# Reading a nanobody interface with a Myb/SANT-like protein

The target, a Myb/SANT-like domain-containing protein from Acorus calamus: MDPTMSRFMQKCLVEHAEKGMKIDNTFKRPAFIATARAVSEKFNVLCTDSNVENHLRTLKTKYSQIKRLKNMSGVGWDDTLKMITMDNDAYNEYVQAHVKDEPYLNKPIEIYDEMMIICGDDQATEVLHDQ

The starting binder, a nanobody of 119 residues: QVKLEESGGGLVQAGRSLRLSCAASEHISSFFAMGWFRQAPGKERESVAVIIIDDGRTSYADSVKGRFTISRDNAKKTLYLQMNSLKPEDTAVYYCAAFRLSSRSWSSWGQGTQVTVSS

In silico complex, binder last:
Amino acid sequence: MDPTMSRFMQKCLVEHAEKGMKIDNTFKRPAFIATARAVSEKFNVLCTDSNVENHLRTLKTKYSQIKRLKNMSGVGWDDTLKMITMDNDAYNEYVQAHVKDEPYLNKPIEIYDEMMIICGDDQATEVLHDQ
Amino acid sequence: QVKLEESGGGLVQAGRSLRLSCAASEHISSFFAMGWFRQAPGKERESVAVIIIDDGRTSYADSVKGRFTISRDNAKKTLYLQMNSLKPEDTAVYYCAAFRLSSRSWSSWGQGTQVTVSS
């Protein structure tokens, strides 16, 4: 799926999640159907609810990788830029051995907030604001 | 765990009004969104009304638009649903729910309050 279609689909899914279609970390099927129709109409393509569901699965894998990196020792988090930060020397050494992680380090993560909402899992953090 | 406690349900005649309340055990500003859901016997739970906490945007099911109003009182940690012009089709258990930042879904639920609308 091309990046422009993916961003539009993610925005559609965020709206559906906000309106009650994501319950206990699971989207209701009508959300996938409505999103597929919106993508098909916007881009003049055949996009099915199965295509949306499959792409969400891909996004969940990507989000899981970002979460793992965000929780590594030796990294920081810039919440303004939505960026996993790493000292330049540590970054250069790390990416030589971990080439697949390079795109997610010391670079803003495009549309991170949307990805967090649609890809978030059932695991609540033990530390919450106002606990 | 956040606790959500609904009140205000009951038996009413069609055309009358009810106001539901939902008391939260923590400040509602900690939630991304709050809302009211309902479940009639033999049906899936459905969204009725939602409010996005940060900006106050609301959304309603088509079947209740113009009759129901969601509102909140941040100081009292309370969510409300004003239900006017009630119909027998509105009969259901009504649930207060929150979209928690940590779970990123509708995963915090009250126990529900029964609303029964007689013709």

The target site combines helical residues (V14, A17, E18, K19, I117 to C119 and L128) with loop residues (G20, K22 to N25, K28 and G120 to D122). Both chains are numbered sequentially, without an antibody numbering scheme. All structures and outcomes here come from prediction, and none from experiment.

Every change is made in the binder. Each variant is compared with the parent sequence, meaning the best design up to that point. At the outset, the nanobody has no reliably predicted position on the target.

## The helical face

Q: What happens with S59D+R104W, in CDR2 and CDR3 respectively?

A: Computed binding goes up, and this variant becomes the parent sequence. A defined complex now appears, with binder D59 against target K19 and binder W104 against target V14, E18, I117 and L128. A broad aromatic ring plausibly suits that largely hydrophobic patch better than a charged arginine, while aspartate complements a nearby lysine. Since the changes arrive together, neither can take the credit alone.

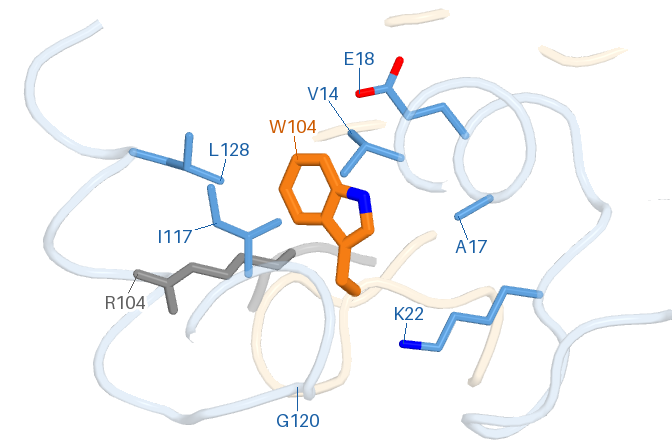
R104W near target V14, E18, I117 and L128, with the old side chain gray, the new one orange and target residues blue. The close-ups each come from a single predicted structure, whose polar contacts are dashed; only those that persist from model to model count as bonds in the text.

Q: What does F31L do in CDR1?

A: It is predicted to strengthen binding, and it is carried forward. Neither phenylalanine nor leucine makes a lasting contact with the target here, so the contacts leave the gain unexplained. An indirect effect on the shape of the loop is possible.

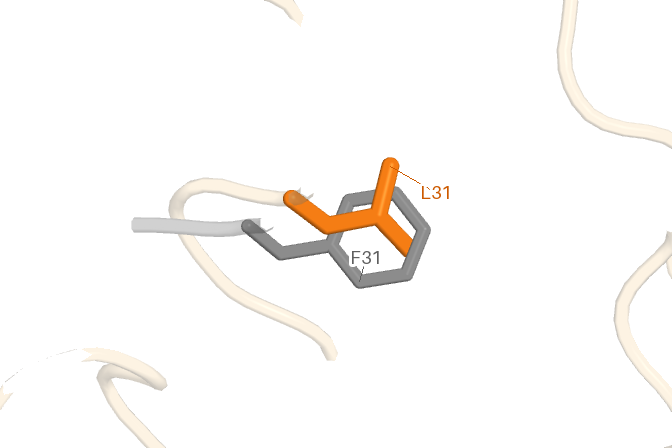
F31L, with no target residue near enough to be drawn.

Q: And next door in CDR1, what about F32Y?

A: Computed binding rises, so Y32 joins the parent sequence. Binder F32 already lies against target E18 and L128. Tyrosine keeps that packing and adds a hydrogen bond to E18, a likely benefit of putting a hydroxyl beside a carboxylate.

The surroundings also tighten. Binder I52 now rests on target E18, binder R57 forms a salt bridge with the same glutamate, and binder W104 hydrogen-bonds to the backbone of target V14.

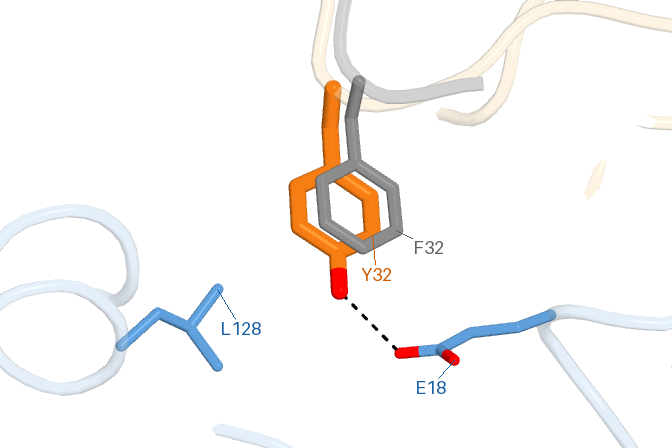
F32Y beside target E18 and L128.

## CDR2 and the flanks of CDR3

Q: How does I52L+L101P, spanning CDR2 and CDR3, compare?

A: Computed binding stays about level, and the parent sequence is retained. Binder L52 only grazes target E18, where isoleucine packs against it. Binder P101 preserves both the backbone hydrogen bond to target D121 and the packing on target T125. Proline has no amide hydrogen, so its carbonyl presumably makes that bond.

Elsewhere, binder Y32 reaches target T125 and binder W104 reaches target A124, while the salt bridge from binder R57 disappears. These gains and losses may roughly cancel.

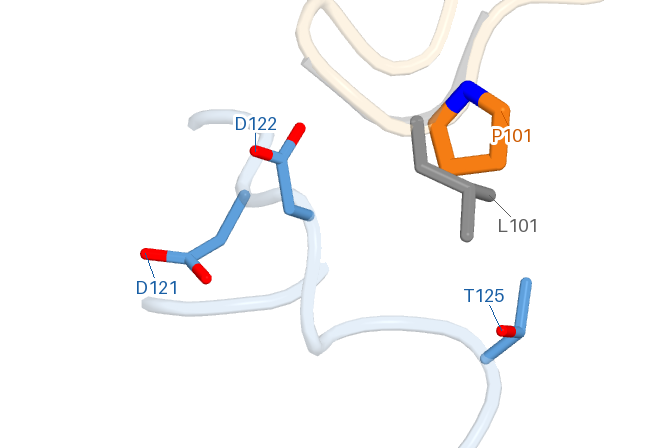
L101P with target D121, D122 and T125.

Q: What follows from S107D in CDR3?

A: Computed binding drops sharply. In the parent sequence, binder S107 just brushes target D24, whereas the variant has no dependable placement at all. Repulsion between neighbouring aspartates is a reasonable inference. Even a position with little contact can be sensitive to what it carries.

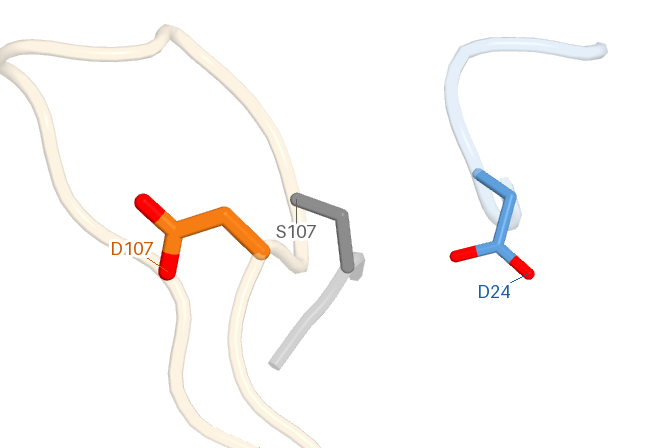
S107D near target D24, with the variant overlaid on the parent's pose.

Q: What if the changes are combined as I52L+S107D?

A: The pair is predicted to weaken binding greatly. The parent sequence has binder I52 on target E18 and binder S107 at the edge of target D24, but this variant finds no settled position. S107D does comparable damage by itself, so there is no need to blame L52, though it offers no rescue.

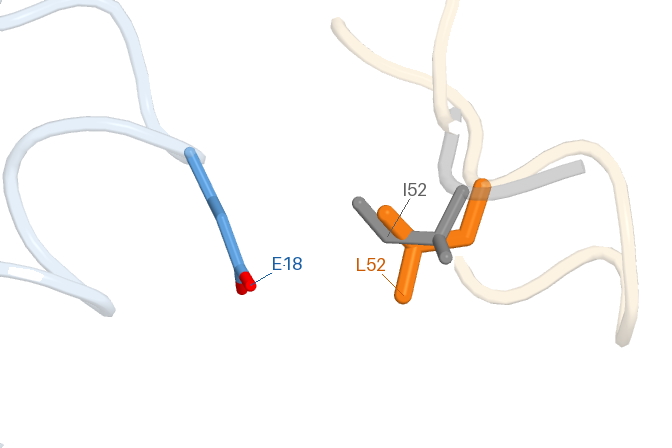
I52L near target E18, with the variant superposed on the parent's pose.

Q: Where does I52F+S102E, in CDR2 and CDR3, take us?

A: Computed binding goes down. Binder F52 still contacts target E18, as isoleucine does. Binder S102 lightly touches target C119 through D122, and its replacement puts a negative charge close to D122. The binder also loses R57's salt bridge to target E18 and W104's hydrogen bond to target V14. Charge repulsion is a plausible cause, but the bulkier F52 may contribute.

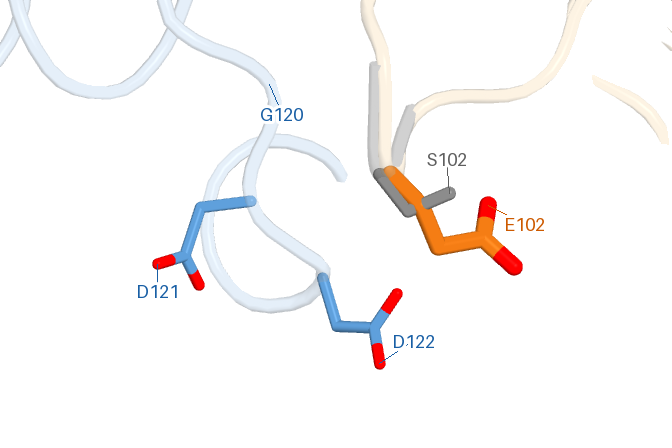
S102E beside target G120, D121 and D122.

## The target's loops and E18

Q: Within CDR3, what is the effect of S102L+W106Y?

A: A large fall in computed binding follows, and no trustworthy complex emerges. Binder W106 has a lot to do in the parent sequence: it lies on target E18 and G20, hydrogen-bonds to the backbone of target A17, and pairs its own backbone with target K22 and D24. Tyrosine may not reproduce that fit. Leucine at binder position 102 could also crowd the loop around target D121, which serine scarcely touches.

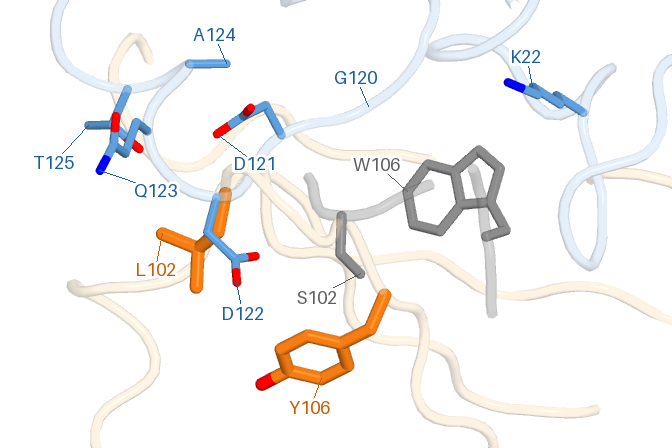
S102L+W106Y overlaid on the parent's pose, with target K22 and G120 to T125.

Q: How does the CDR3 pair L101A+S105I fare?

A: It is predicted to weaken binding severely, leaving the binder's position uncertain. In the parent sequence, binder L101 bonds through its backbone to target D121 and leans on target T125. Binder S105 sits against target K22 and hydrogen-bonds to the backbone of target N25. Alanine offers less packing surface, while isoleucine adds bulk and removes a hydroxyl. Either change could be responsible.

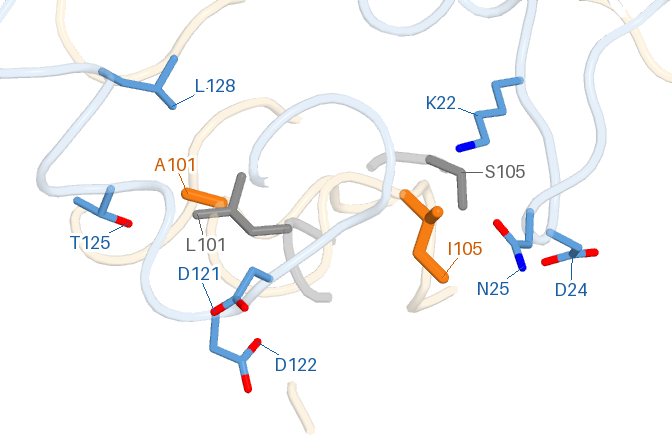
L101A+S105I placed on the parent's pose, near target K22, N25, D121 and T125.

Q: What does R57M do in CDR2?

A: Computed binding falls steeply. Binder R57 forms a salt bridge with target E18, whereas neutral methionine holds no consistent contact. The binder shifts, separating its Y32 from target L128 and its L101 from target D121 and T125.

The lost salt bridge is probably only part of the story, because I52L+L101P loses it with little consequence. Arginine may help orient the binder in a broader way.

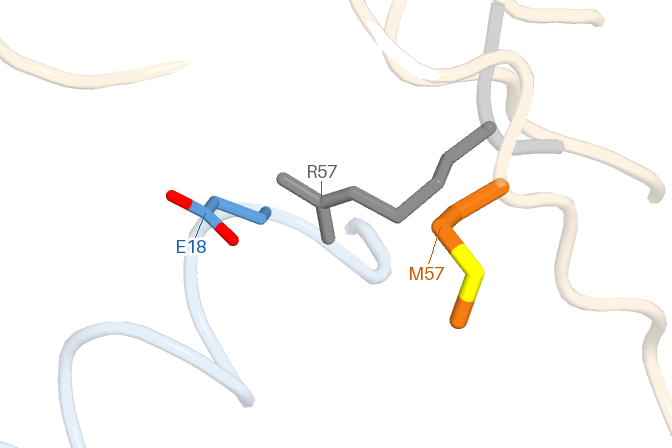
R57M beside target E18.

Q: Back in CDR3, what comes of S105F?

A: This change is predicted to weaken binding drastically, and the complex is no longer well defined. Serine's packing on target K22 and its hydrogen bond to the backbone of target N25 suggest a snug, polar spot. A phenyl ring probably needs too much room there, and it has no hydroxyl to offer.

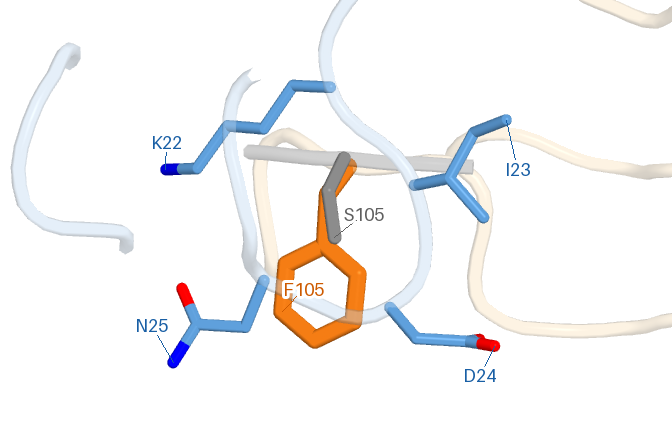
S105F superposed on the parent's pose, beside target K22 to N25.

Q: And S105T at the same position?

A: Computed binding declines, though less than with phenylalanine. Binder T105 keeps serine's contacts with target K22 and N25, and adds packing on N25 and hydrogen bonds to the backbone of K22 and D24. Binder E44 gains a salt bridge to target K28, and binder S47 meets target G20. The backbone bond to target D121 passes from binder L101 to S102.

However, binder Y32 leaves target L128, and binder R57 lets go of target E18. The extra methyl group seems to favor the loop side at the expense of the helical side. New local contacts need not improve the whole interface.

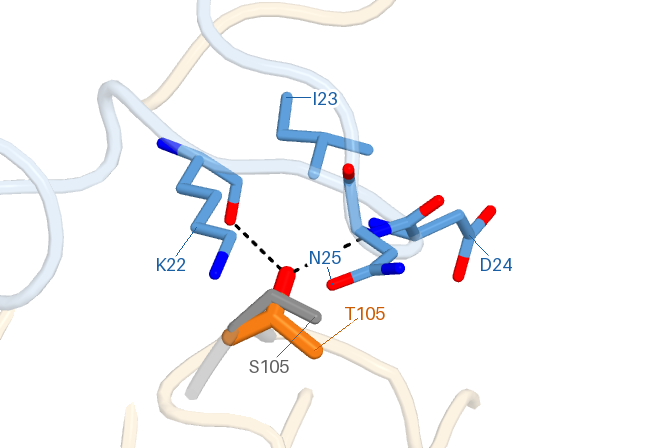
S105T alongside target K22, I23, D24 and N25.

Q: What should we expect from F99I+S102D, both in CDR3?

A: Computed binding goes far down, with no convincing placement for the variant. The ring of binder F99 covers target A17 and E18 in the parent sequence, and isoleucine may cover them poorly. Aspartate replacing binder S102 would sit near target D121 and D122, inviting repulsion. This variant cannot separate the two explanations.

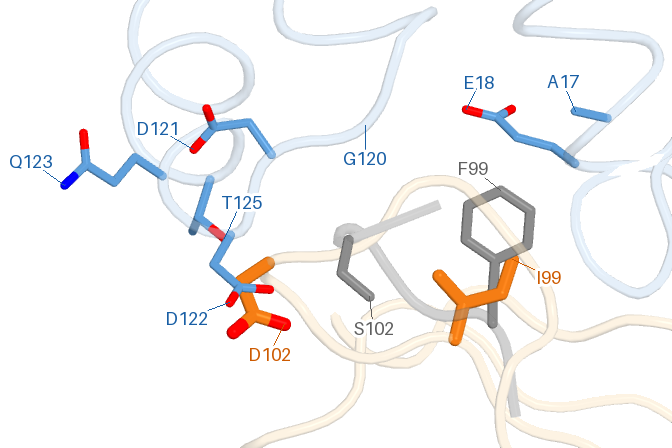
F99I+S102D overlaid on the parent's pose, with target A17, E18, D121 and D122.

Q: What about S102R+W106N in the same loop?

A: The combination is predicted to weaken binding heavily, and the pose becomes unreliable. Arginine might seem a good match for target D121 and D122, but it is far longer than binder S102. Meanwhile, asparagine gives up the ring that binder W106 lays on target E18 and G20. With both altered, we cannot tell whether a positive charge at binder position 102 is useful.

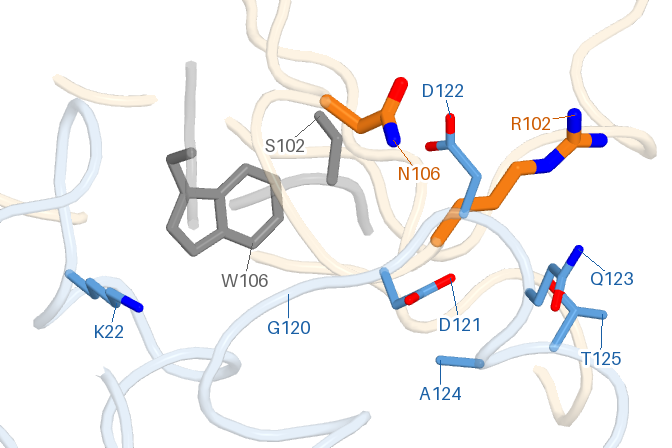
S102R+W106N placed on the parent's pose, with target K22 and G120 to T125.

## CDR2 together with CDR3

Q: How does D59N+F99D, with one change in each loop, turn out?

A: Computed binding plunges, and the prediction settles on no clear complex. Binder D59 rests against target K19 in the parent sequence, and asparagine keeps its shape but drops the complementary charge. Binder F99 packs against target A17 and E18, so aspartate would put an acid beside an acid while removing a ring. Both changes could plausibly hurt.

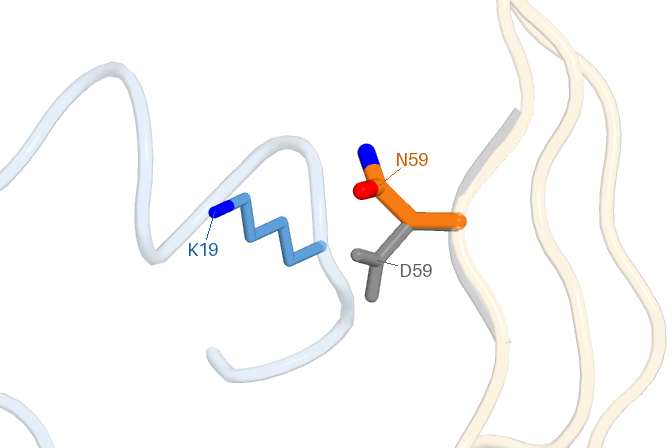
D59N near target K19, with the variant superposed on the parent's pose.

Q: What happens in CDR2 with R57F?

A: It is predicted to weaken binding by a wide margin. In place of arginine's salt bridge to target E18, binder F57 makes only glancing contact with target K19. As with methionine, the binder moves, its Y32 losing target L128 and its L101 losing target D121 and T125. Two different hydrophobic replacements giving the same shift suggest that arginine's charge or polarity helps set the pose.

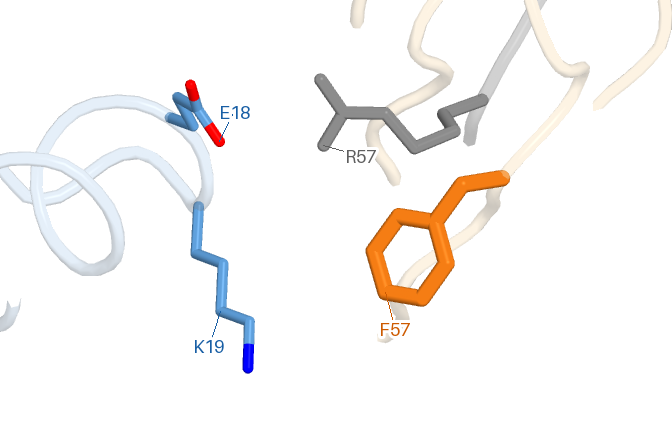
R57F with target E18 and K19.

Q: Where does the CDR3 pair S102I+S105L land?

A: Computed binding is much lower, and the binder's location is again unresolved. In the parent sequence, binder S102 skims target C119 through D122, while binder S105 engages target K22 and N25. Both become larger and hydrophobic. The result fits the other replacements of S105, although I102 may share the blame.

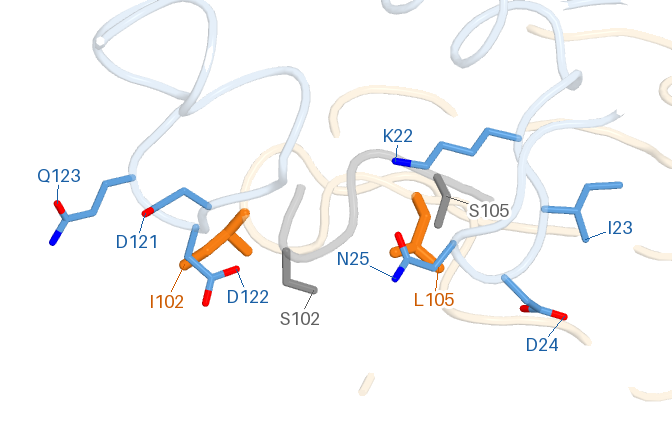
S102I+S105L overlaid on the parent's pose, near target K22 to N25 and D121 to Q123.

Q: What does I52L+D54N do within CDR2?

A: Computed binding goes up, making this variant the parent sequence. Binder L52 packs against target E18, as isoleucine does. Binder D54 has a faint contact with target H129, and N54 has no persistent partner. Binder L101 gains packing on target L128, while binder R57 loses its salt bridge.

Removing a negative charge near an acid-rich surface may help, but the contacts offer no clear explanation. Neither change is tested alone, so the gain belongs to the pair.

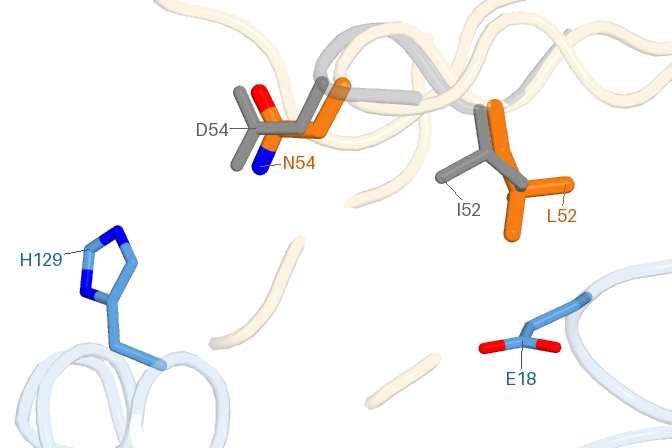
I52L+D54N with target E18 and H129.

## The whole interface

The best design overall carries F31L+F32Y+I52L+D54N+S59D+R104W. Its predicted binding is far stronger than that of the start, and its interface is modelled with confidence.

Its sequence: QVKLEESGGGLVQAGRSLRLSCAASEHISSLYAMGWFRQAPGKERESVAVILINDGRTDYADSVKGRFTISRDNAKKTLYLQMNSLKPEDTAVYYCAAFRLSSWSWSSWGQGTQVTVSS

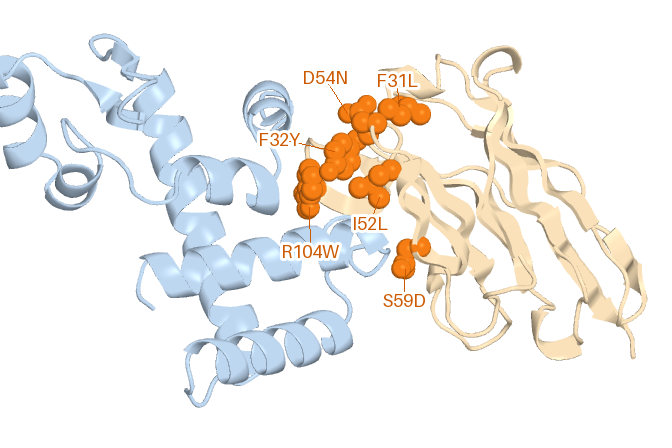
The complete complex, with the target pale blue, the binder pale orange and side chains that differ from the start as orange spheres.

Q: What does this target want from a binder?

A: On the helical side, the predictions favor aromatic coverage. Binder W104 spans target V14, E18, I117, I118 and L128, while binder F99 and W106 lie along target A17 and E18, though none of these rings is tested in isolation. Target E18 is a hub, taking a hydrogen bond from binder Y32 and packing from binder L52. Binder V50 and D59 meet target K19.

On the loop side, the predictions favor backbone hydrogen bonds and small polar side chains. Binder L101 bonds to target D121, and binder S103, S105 and W106 engage the stretch from target K22 to N25. The nanobody's framework extends the interface, with F37, R45, S47 and W109 contacting target residues between K19 and K28.

The predictions also favor keeping binder R57, even though its salt bridge comes and goes. They argue against hydrophobic replacements there, against bulk at binder position 105, where even threonine costs something, and against aspartate at binder position 107. Serine is the safest choice at binder position 102, although every alternative is tested alongside another change. Acids there look especially risky, so close to target D121 and D122.